# Shaping a nanobody against ribosome-binding factor A

Ribosome-binding factor A helps the small ribosomal subunit of bacteria mature. The version here comes from Actinomycetota, and the site is a mostly helical surface beside a strand.

Target sequence, possibly a single domain: MGVDRFPRMRRVNAIVWEVLAAEVHGLSDPRLSGVTITGVETSPDLRRAVVFFSSADMGRLEETGEGLASAAGRLQALLASQVRLKYTPRLEFRPDRGVIAGMKIEDLLMGAPTPGPGGGE

Starting nanobody: QVQLVESGGGSVQPGESLRLSCQASGRSISFYAMAWYRQAPGKQRELVARINTDGSTKYGDSAWGRFTISRDNTRNTVYLQMTSLNVEDTAVYYCNGILTYGGEPVPGLEYWGRGTQVTVSS

Co-folded model of the target and the binder:
Amino acid sequence: MGVDRFPRMRRVNAIVWEVLAAEVHGLSDPRLSGVTITGVETSPDLRRAVVFFSSADMGRLEETGEGLASAAGRLQALLASQVRLKYTPRLEFRPDRGVIAGMKIEDLLMGAPTPGPGGGE
Amino acid sequence: QVQLVESGGGSVQPGESLRLSCQASGRSISFYAMAWYRQAPGKQRELVARINTDGSTKYGDSAWGRFTISRDNTRNTVYLQMTSLNVEDTAVYYCNGILTYGGEPVPGLEYWGRGTQVTVSS
């Protein structure tokens, strides 16, 4: 499959995402209950990474962001121990606007019980 | 950093069964699409079975109806139950894992085991 379509930064992002997605579930902070790490954008120099998240409870996104910021040092240390990158990026957490928008669309559809033609609902 | 080690291969007679295991280490396979491939001498490596992160499966034509892939994420292990074996199943069987990110496999983050020999002869 198009190997040339997966540049180094896509692979780095996936590696960082894998570690963070797994490790966030080991944190006991109740603000992080229901959190999902949805994506990572790492700078090309590997010094900074923006980590996108969502929550099962959209009303608690600010609280979840605070919990992640409080855990950033620990998460960075866990990342450093598990992957071999030239630098371990500093982590910045942001709500995932695409996932949040998708949830709003799904909520609207679930509130409309009439099935659409061809939609197979 | 994911390491995959196959076991359970061996020599059997036609009609018999074998169960292959693939033990993963270094990472949890819960984020990986896992598969078994095989390669007989002089032939191209071919898909035997795949099991995605959601548990859905796909089988190659040669395995359909006879083989079952399964995964146990808590034991970090993937299995291939093979039944009704015939001589055409003789091959080296390889465990494969590919990281799934953003709903898609990432081909550059694909890992292979060393393989285990399955020989079916009378």
């Amino acid at each position: 499959m198009g190997v040339d379509r997966f540049p180094r930064m896509r692979r780095v992002n996936a590696i960082v995402w894998e570690v963070l997605a797994a490790e966030v579930h080991g944190l006991s902070d109740p603000r992080l209950s229901g959190v999902t790490i949805t994506g990572v954008e790492t700078s090309p120099d590997l010094r900074r990474a923006v980590v996108f998240f969502s929550s099962a409870d959209m009303g608690r996104l600010e609280e979840t962001g605070e919990g992640l910021a409080s855990a950033a040092g620990r998460l960075q240390a866990l990342l450093a121990s598990q992957v071999r990158l030239k630098y371990t990026p500093r982590l910045e957490f942001r709500p995932d606007r695409g996932v949040i928008a998708g949830m709003k669309i799904e909520d609207l559809l679930m509130g409309a019980p009439t099935p659409g033609p061809g939609g197979g609902e | 950093q994911v390491q995959l080690v196959e076991s359970g291969g061996g020599s059997v007679q036609p009609g018999e069964s074998l169960r292959l295991s693939c033990q993963a280490s270094g990472r949890s396979i819960s984020f990986y699409a896992m598969a078994w491939y095989r390669q007989a001498p002089g032939k191209q490596r071919e898909l035997v079975a795949r099991i995605n992160t959601d548990g859905s499966t796909k089988y190659g034509d040669s395995a359909w109806g006879r083989f079952t892939i399964s995964r146990d994420n808590t034991r970090n292990t993937v299995y291939l139950q093979m039944t009704s074996l015939n001589v055409e199943d003789t091959a080296v069987y390889y465990c494969n894992g590919i990281l799934t990110y953003g709903g898609e496999p990432v081909p550059g983050l694909e890992y292979w085991g060393r393989g285990t020999q399955v020989t079916v002869s009378s």

All structures and outcomes here come from a prediction model, and real binding may differ. Residues are numbered sequentially along each chain, not by an antibody scheme.

The nanobody meets the target with its CDR1 and CDR3 loops. Each mutant is built on the running best, initially the starting design, and compared with it.

## CDR3 along the helix

Binder T100 only grazes target W17, so what does T100V do? The mutant is a better predicted binder and becomes the running best. The valine still grazes W17, while binder V106 gains a contact with target A14. Trading a hydroxyl for a methyl may help indirectly, by adjusting how the loop sits.

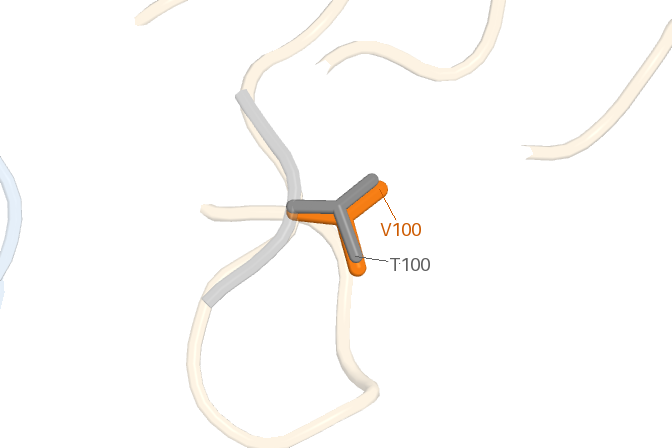
T100V, with no target residue near enough to draw; close-ups show the old side chain in gray, the new in orange and target residues in blue. Here and below, any dashes link polar atoms that lie close in one sampled model; the text follows the consensus of the predictions, so the two can differ.

Binder Y101 lies against target N13, A14, W17 and G39 and hydrogen-bonds to the V40 backbone. What follows from Y101P? The model finds this mutant far less likely to bind and cannot place it confidently. Proline lacks both the aromatic ring and the hydroxyl, and may also distort the loop.

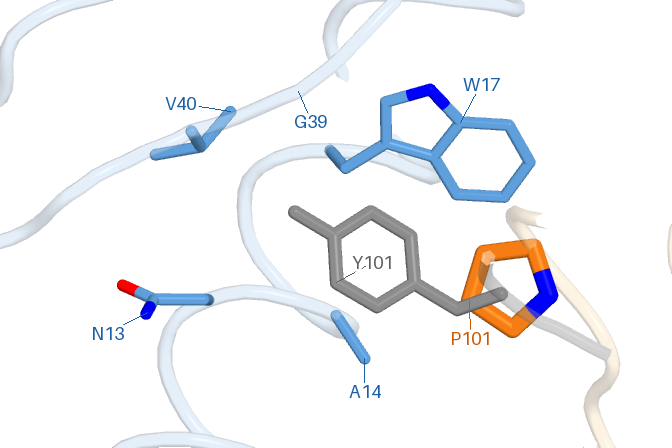
Y101P laid onto the earlier pose, with target N13, A14, W17, G39 and V40.

How does L99V fare, given that binder L99 rests on target A14 and E18? It is predicted to be very harmful, and no reliable pose emerges. Valine is also hydrophobic, but it is shorter and branches nearer the backbone, so it probably cannot fill the same space.

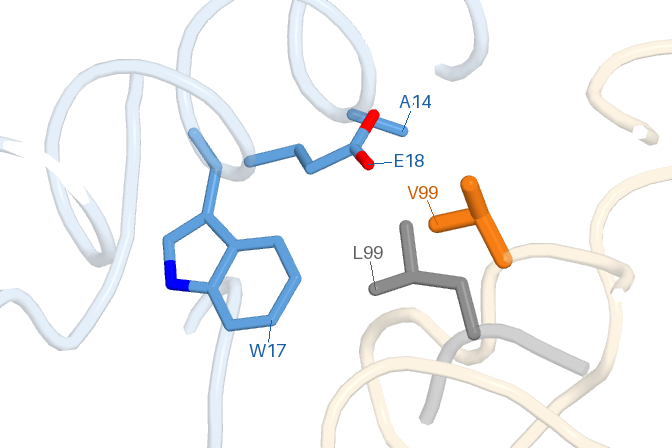
L99V with target A14, W17 and E18.

## CDR1 along the helix

Binder Y32 leans on target E18 and hydrogen-bonds to it. What happens when Y32R offers that glutamate a positive charge? The result is a much poorer predicted binder with no dependable placement. Opposite charges help only if the geometry allows, and flexible arginine may be unable to stand in for a flat ring holding its hydroxyl in position.

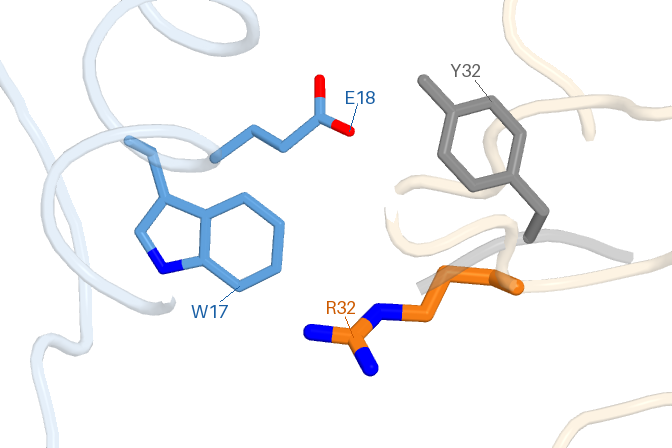
Y32R laid onto the earlier pose, with target W17 and E18.

Binder F31 covers target W17, E18, A21 and A22. What is the effect of F31T? By the model, this mutant is less likely to bind. The nanobody adopts a different pose, with the threonine against target R94. A small, polar side chain probably cannot hold the largely nonpolar patch that the ring occupies.

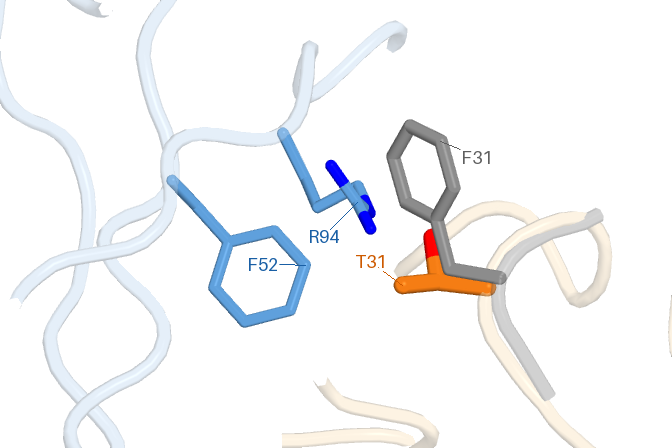
F31T with target F52 and R94, the old binder laid onto the new pose.

What about S30R, where the binder's serine has no steady partner on the target? It is predicted to be neutral and is not kept. The arginine just brushes target H25, and binder V106 loses a contact with target R11. The position seems too peripheral for the new charge to matter.

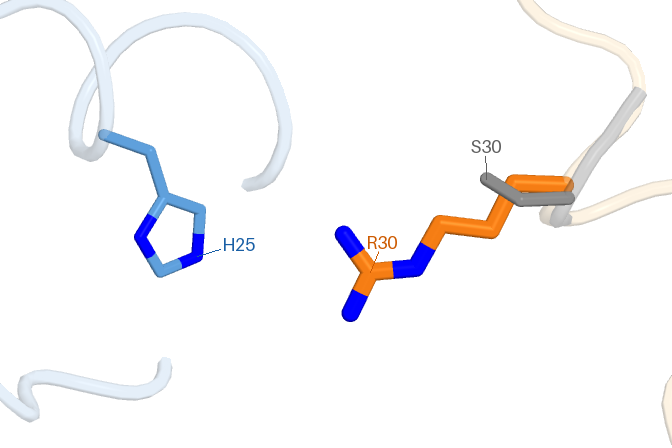
S30R with target H25.

## CDR2 and its surroundings

Binder K58 likewise makes no lasting contact with the target. What does reversing its charge with K58E do? The replacement is predicted to be beneficial and joins T100V in the running best. The glutamate finds no steady partner either, while binder R27 loses a hydrogen bond to target Q82 and binder V106 leaves target A14. These contacts do not explain the gain.

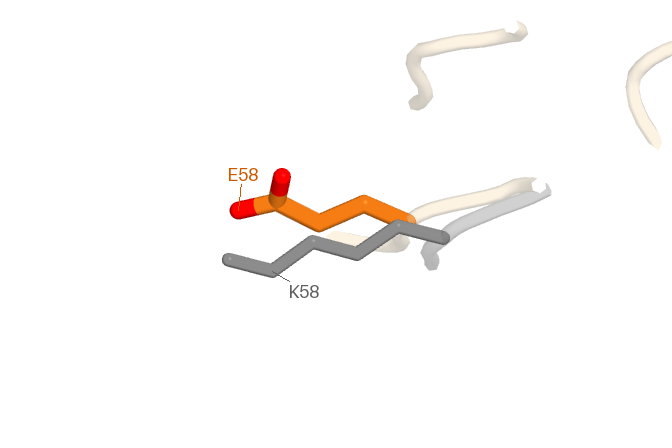
K58E, with no target residue near enough to draw.

## The rings around target W17

Binder Y101 still touches target N13, A14, W17, G39 and V40, and now also makes a backbone hydrogen bond with target R10. How does Y101G compare? It is a far poorer predicted binder, with no trustworthy pose. Since flexible glycine and rigid proline fare alike, the missing tyrosine is the likeliest common cause.

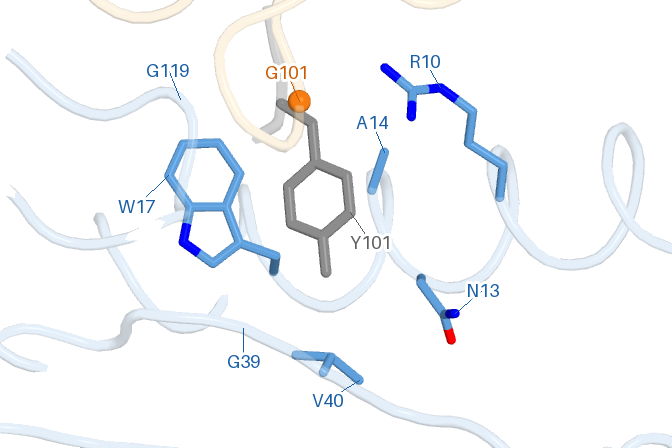
Y101G laid onto the earlier pose, with target R10, N13, A14, W17, G39 and V40.

F31L keeps a hydrophobic side chain where the binder's ring meets target W17, E18, A21 and A22. What does the model make of it? It finds the mutant much less likely to bind. Leucine reaches W17 and E18 but neither alanine. Binder V106 returns to target A14, and binder R27 moves its hydrogen bond from the backbone of target Q82 to its side chain. Together with F31T, this suggests that the patch needs the breadth of a ring, though the contacts do not say why leucine fares worse than threonine.

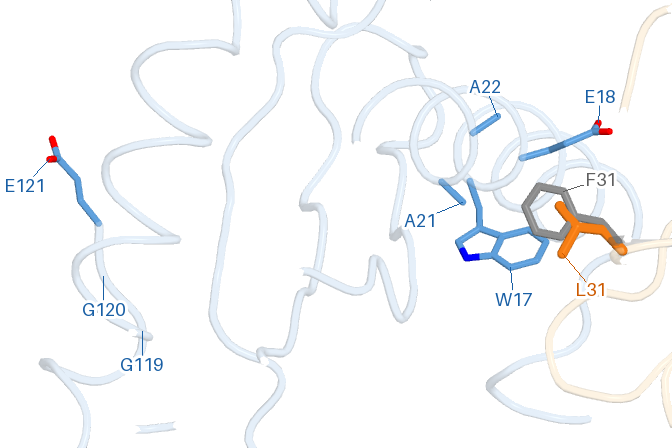
F31L with target W17, E18, A21 and A22.

## CDR3 beside target R11, A14 and I15

Binder G108 lightly touches target R11. What comes of adding a ring with G108F? The prediction is strongly deleterious, and the nanobody's position becomes uncertain. The loop may lack room here, or may rely on a backbone shape that glycine adopts easily.

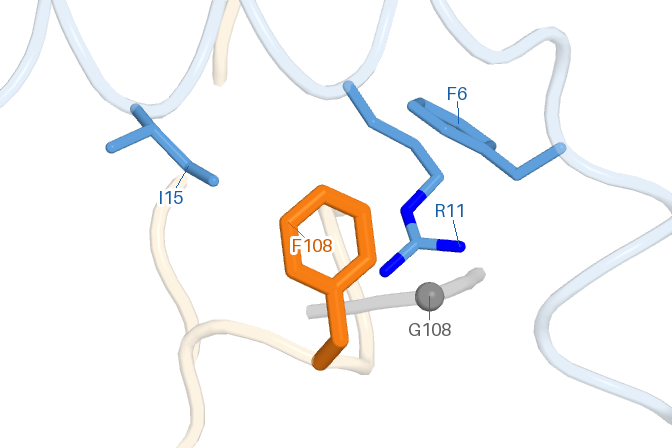
G108F with target F6, R11 and I15.

What if L99Y enlarges the binder side chain that sits on target A14 and E18? This mutant is a much poorer predicted binder, and the model settles on no convincing pose. With both smaller valine and larger tyrosine disfavored, the space appears closely matched to leucine.

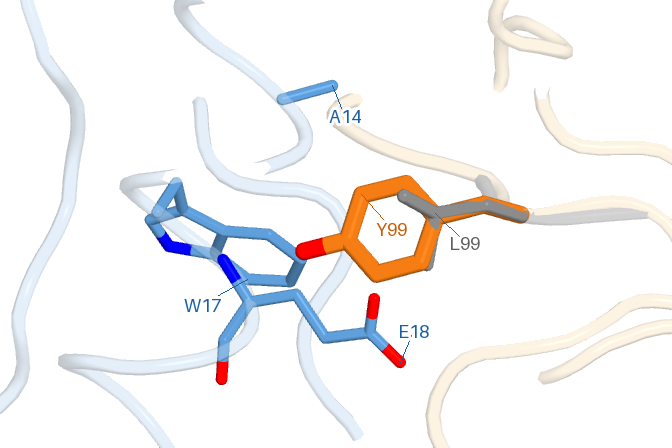
L99Y laid onto the earlier pose, with target A14, W17 and E18.

Binder L109 nestles against target R11 and I15. How is L109F received? It is predicted to be very harmful, leaving no reliable complex to inspect. A rigid, flat ring may fit poorly where branched leucine sits.

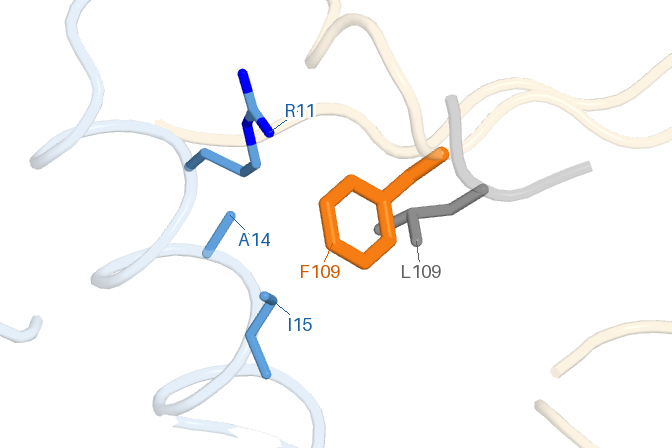
L109F with target R11, A14 and I15.

And what of L109W, which puts an indole in place of that same leucine beside target R11 and I15? By the model it is far less likely to bind, and its pose is uncertain. The two aromatic replacements together suggest that shape matters more here than extra hydrophobic surface.

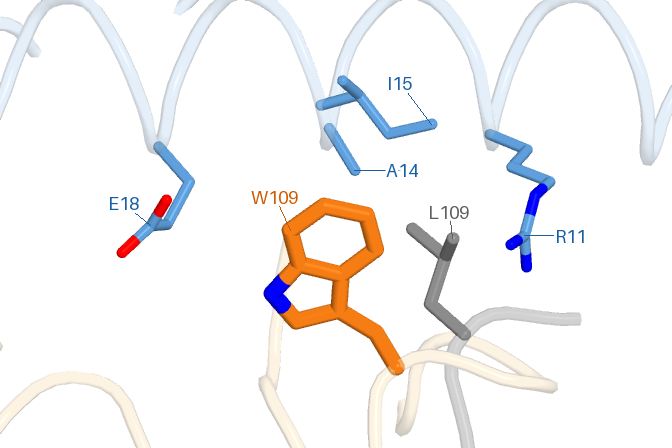
L109W with target R11, A14, I15 and E18.

## The rim of the interface

Binder R27 lies along target E18, forms a salt bridge with it and hydrogen-bonds to the backbone of target Q82. What does R27L bring? It gives a far poorer predicted binder that cannot be placed with confidence. Leucine's side chain can make neither polar interaction, which probably accounts for the drop.

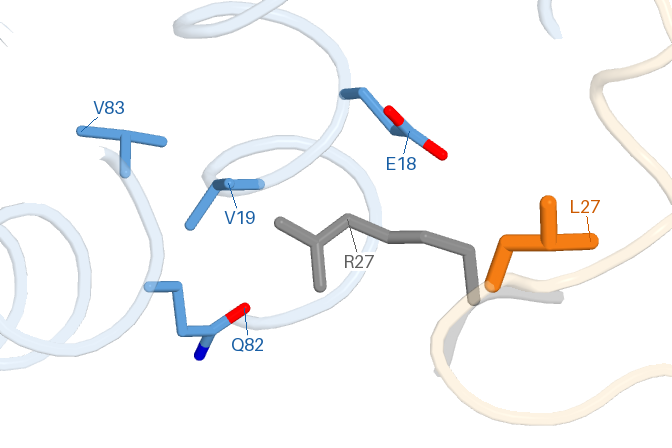
R27L laid onto the earlier pose, with target E18, V19, Q82 and V83.

Back at binder G108, which skims target R11, how does G108Y turn out? It is predicted to be harmful, though less so than G108F. The tyrosine does settle against R11, and its hydroxyl may suit that polar neighborhood better than a bare ring. Even so, the contact apparently does not repay the cost of replacing glycine.

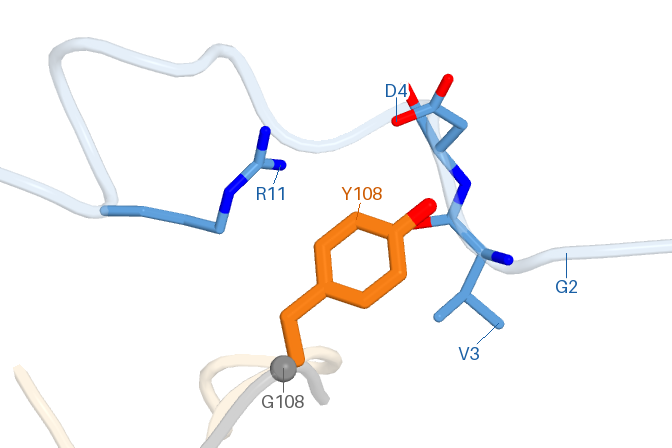
G108Y with target G2, V3, D4 and R11.

Binder G102 makes only glancing contact with G118 and G119 in the target's tail. What happens with G102R? The mutant is more likely to bind, by the model, and becomes the running best. The arginine forms a salt bridge with target D96 and a hydrogen bond to the backbone of target T38, while binder V106 regains target A14. The long, charged side chain probably helps by reaching partners that glycine cannot.

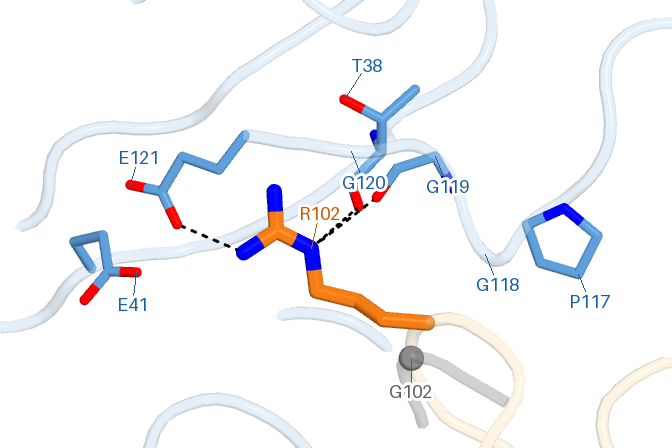
G102R with target T38, E41 and the tail from P117 to E121.

## The whole interface

The overall best is T100V+K58E+G102R. It is a far better predicted binder than the starting design, although the model is only moderately confident of its interface.

Final nanobody: QVQLVESGGGSVQPGESLRLSCQASGRSISFYAMAWYRQAPGKQRELVARINTDGSTEYGDSAWGRFTISRDNTRNTVYLQMTSLNVEDTAVYYCNGILVYRGEPVPGLEYWGRGTQVTVSS

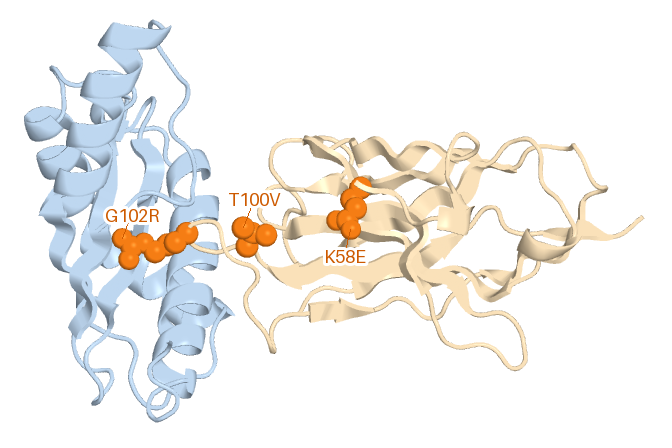
The final complex, with the target in pale blue, the binder in pale orange and side chains that differ from the start as orange spheres.

The predictions favor a binder that surrounds target W17 and E18 with closely fitted side chains. In CDR1, that means arginine at 27 and tyrosine at 32 as polar partners for target E18, and phenylalanine at 31 to span from target W17 to A21 and A22. In CDR3, it means leucines at 99 and 109 against target A14 and I15 respectively, and tyrosine at 101 to bridge helix and strand. Arginine at binder position 102 extends the interface to target T38 and D96. Binder V100 and E58 are favored too, despite little or no direct contact.

The predictions argue against shrinking the binder's rings at 31 and 101, putting aromatics at 99, 108 or 109, making 27 hydrophobic, or exchanging the tyrosine at 32 for arginine. Even mild-looking replacements such as L99V and F31L carry a large predicted cost, so the model favors preserving this core and seeking gains around it.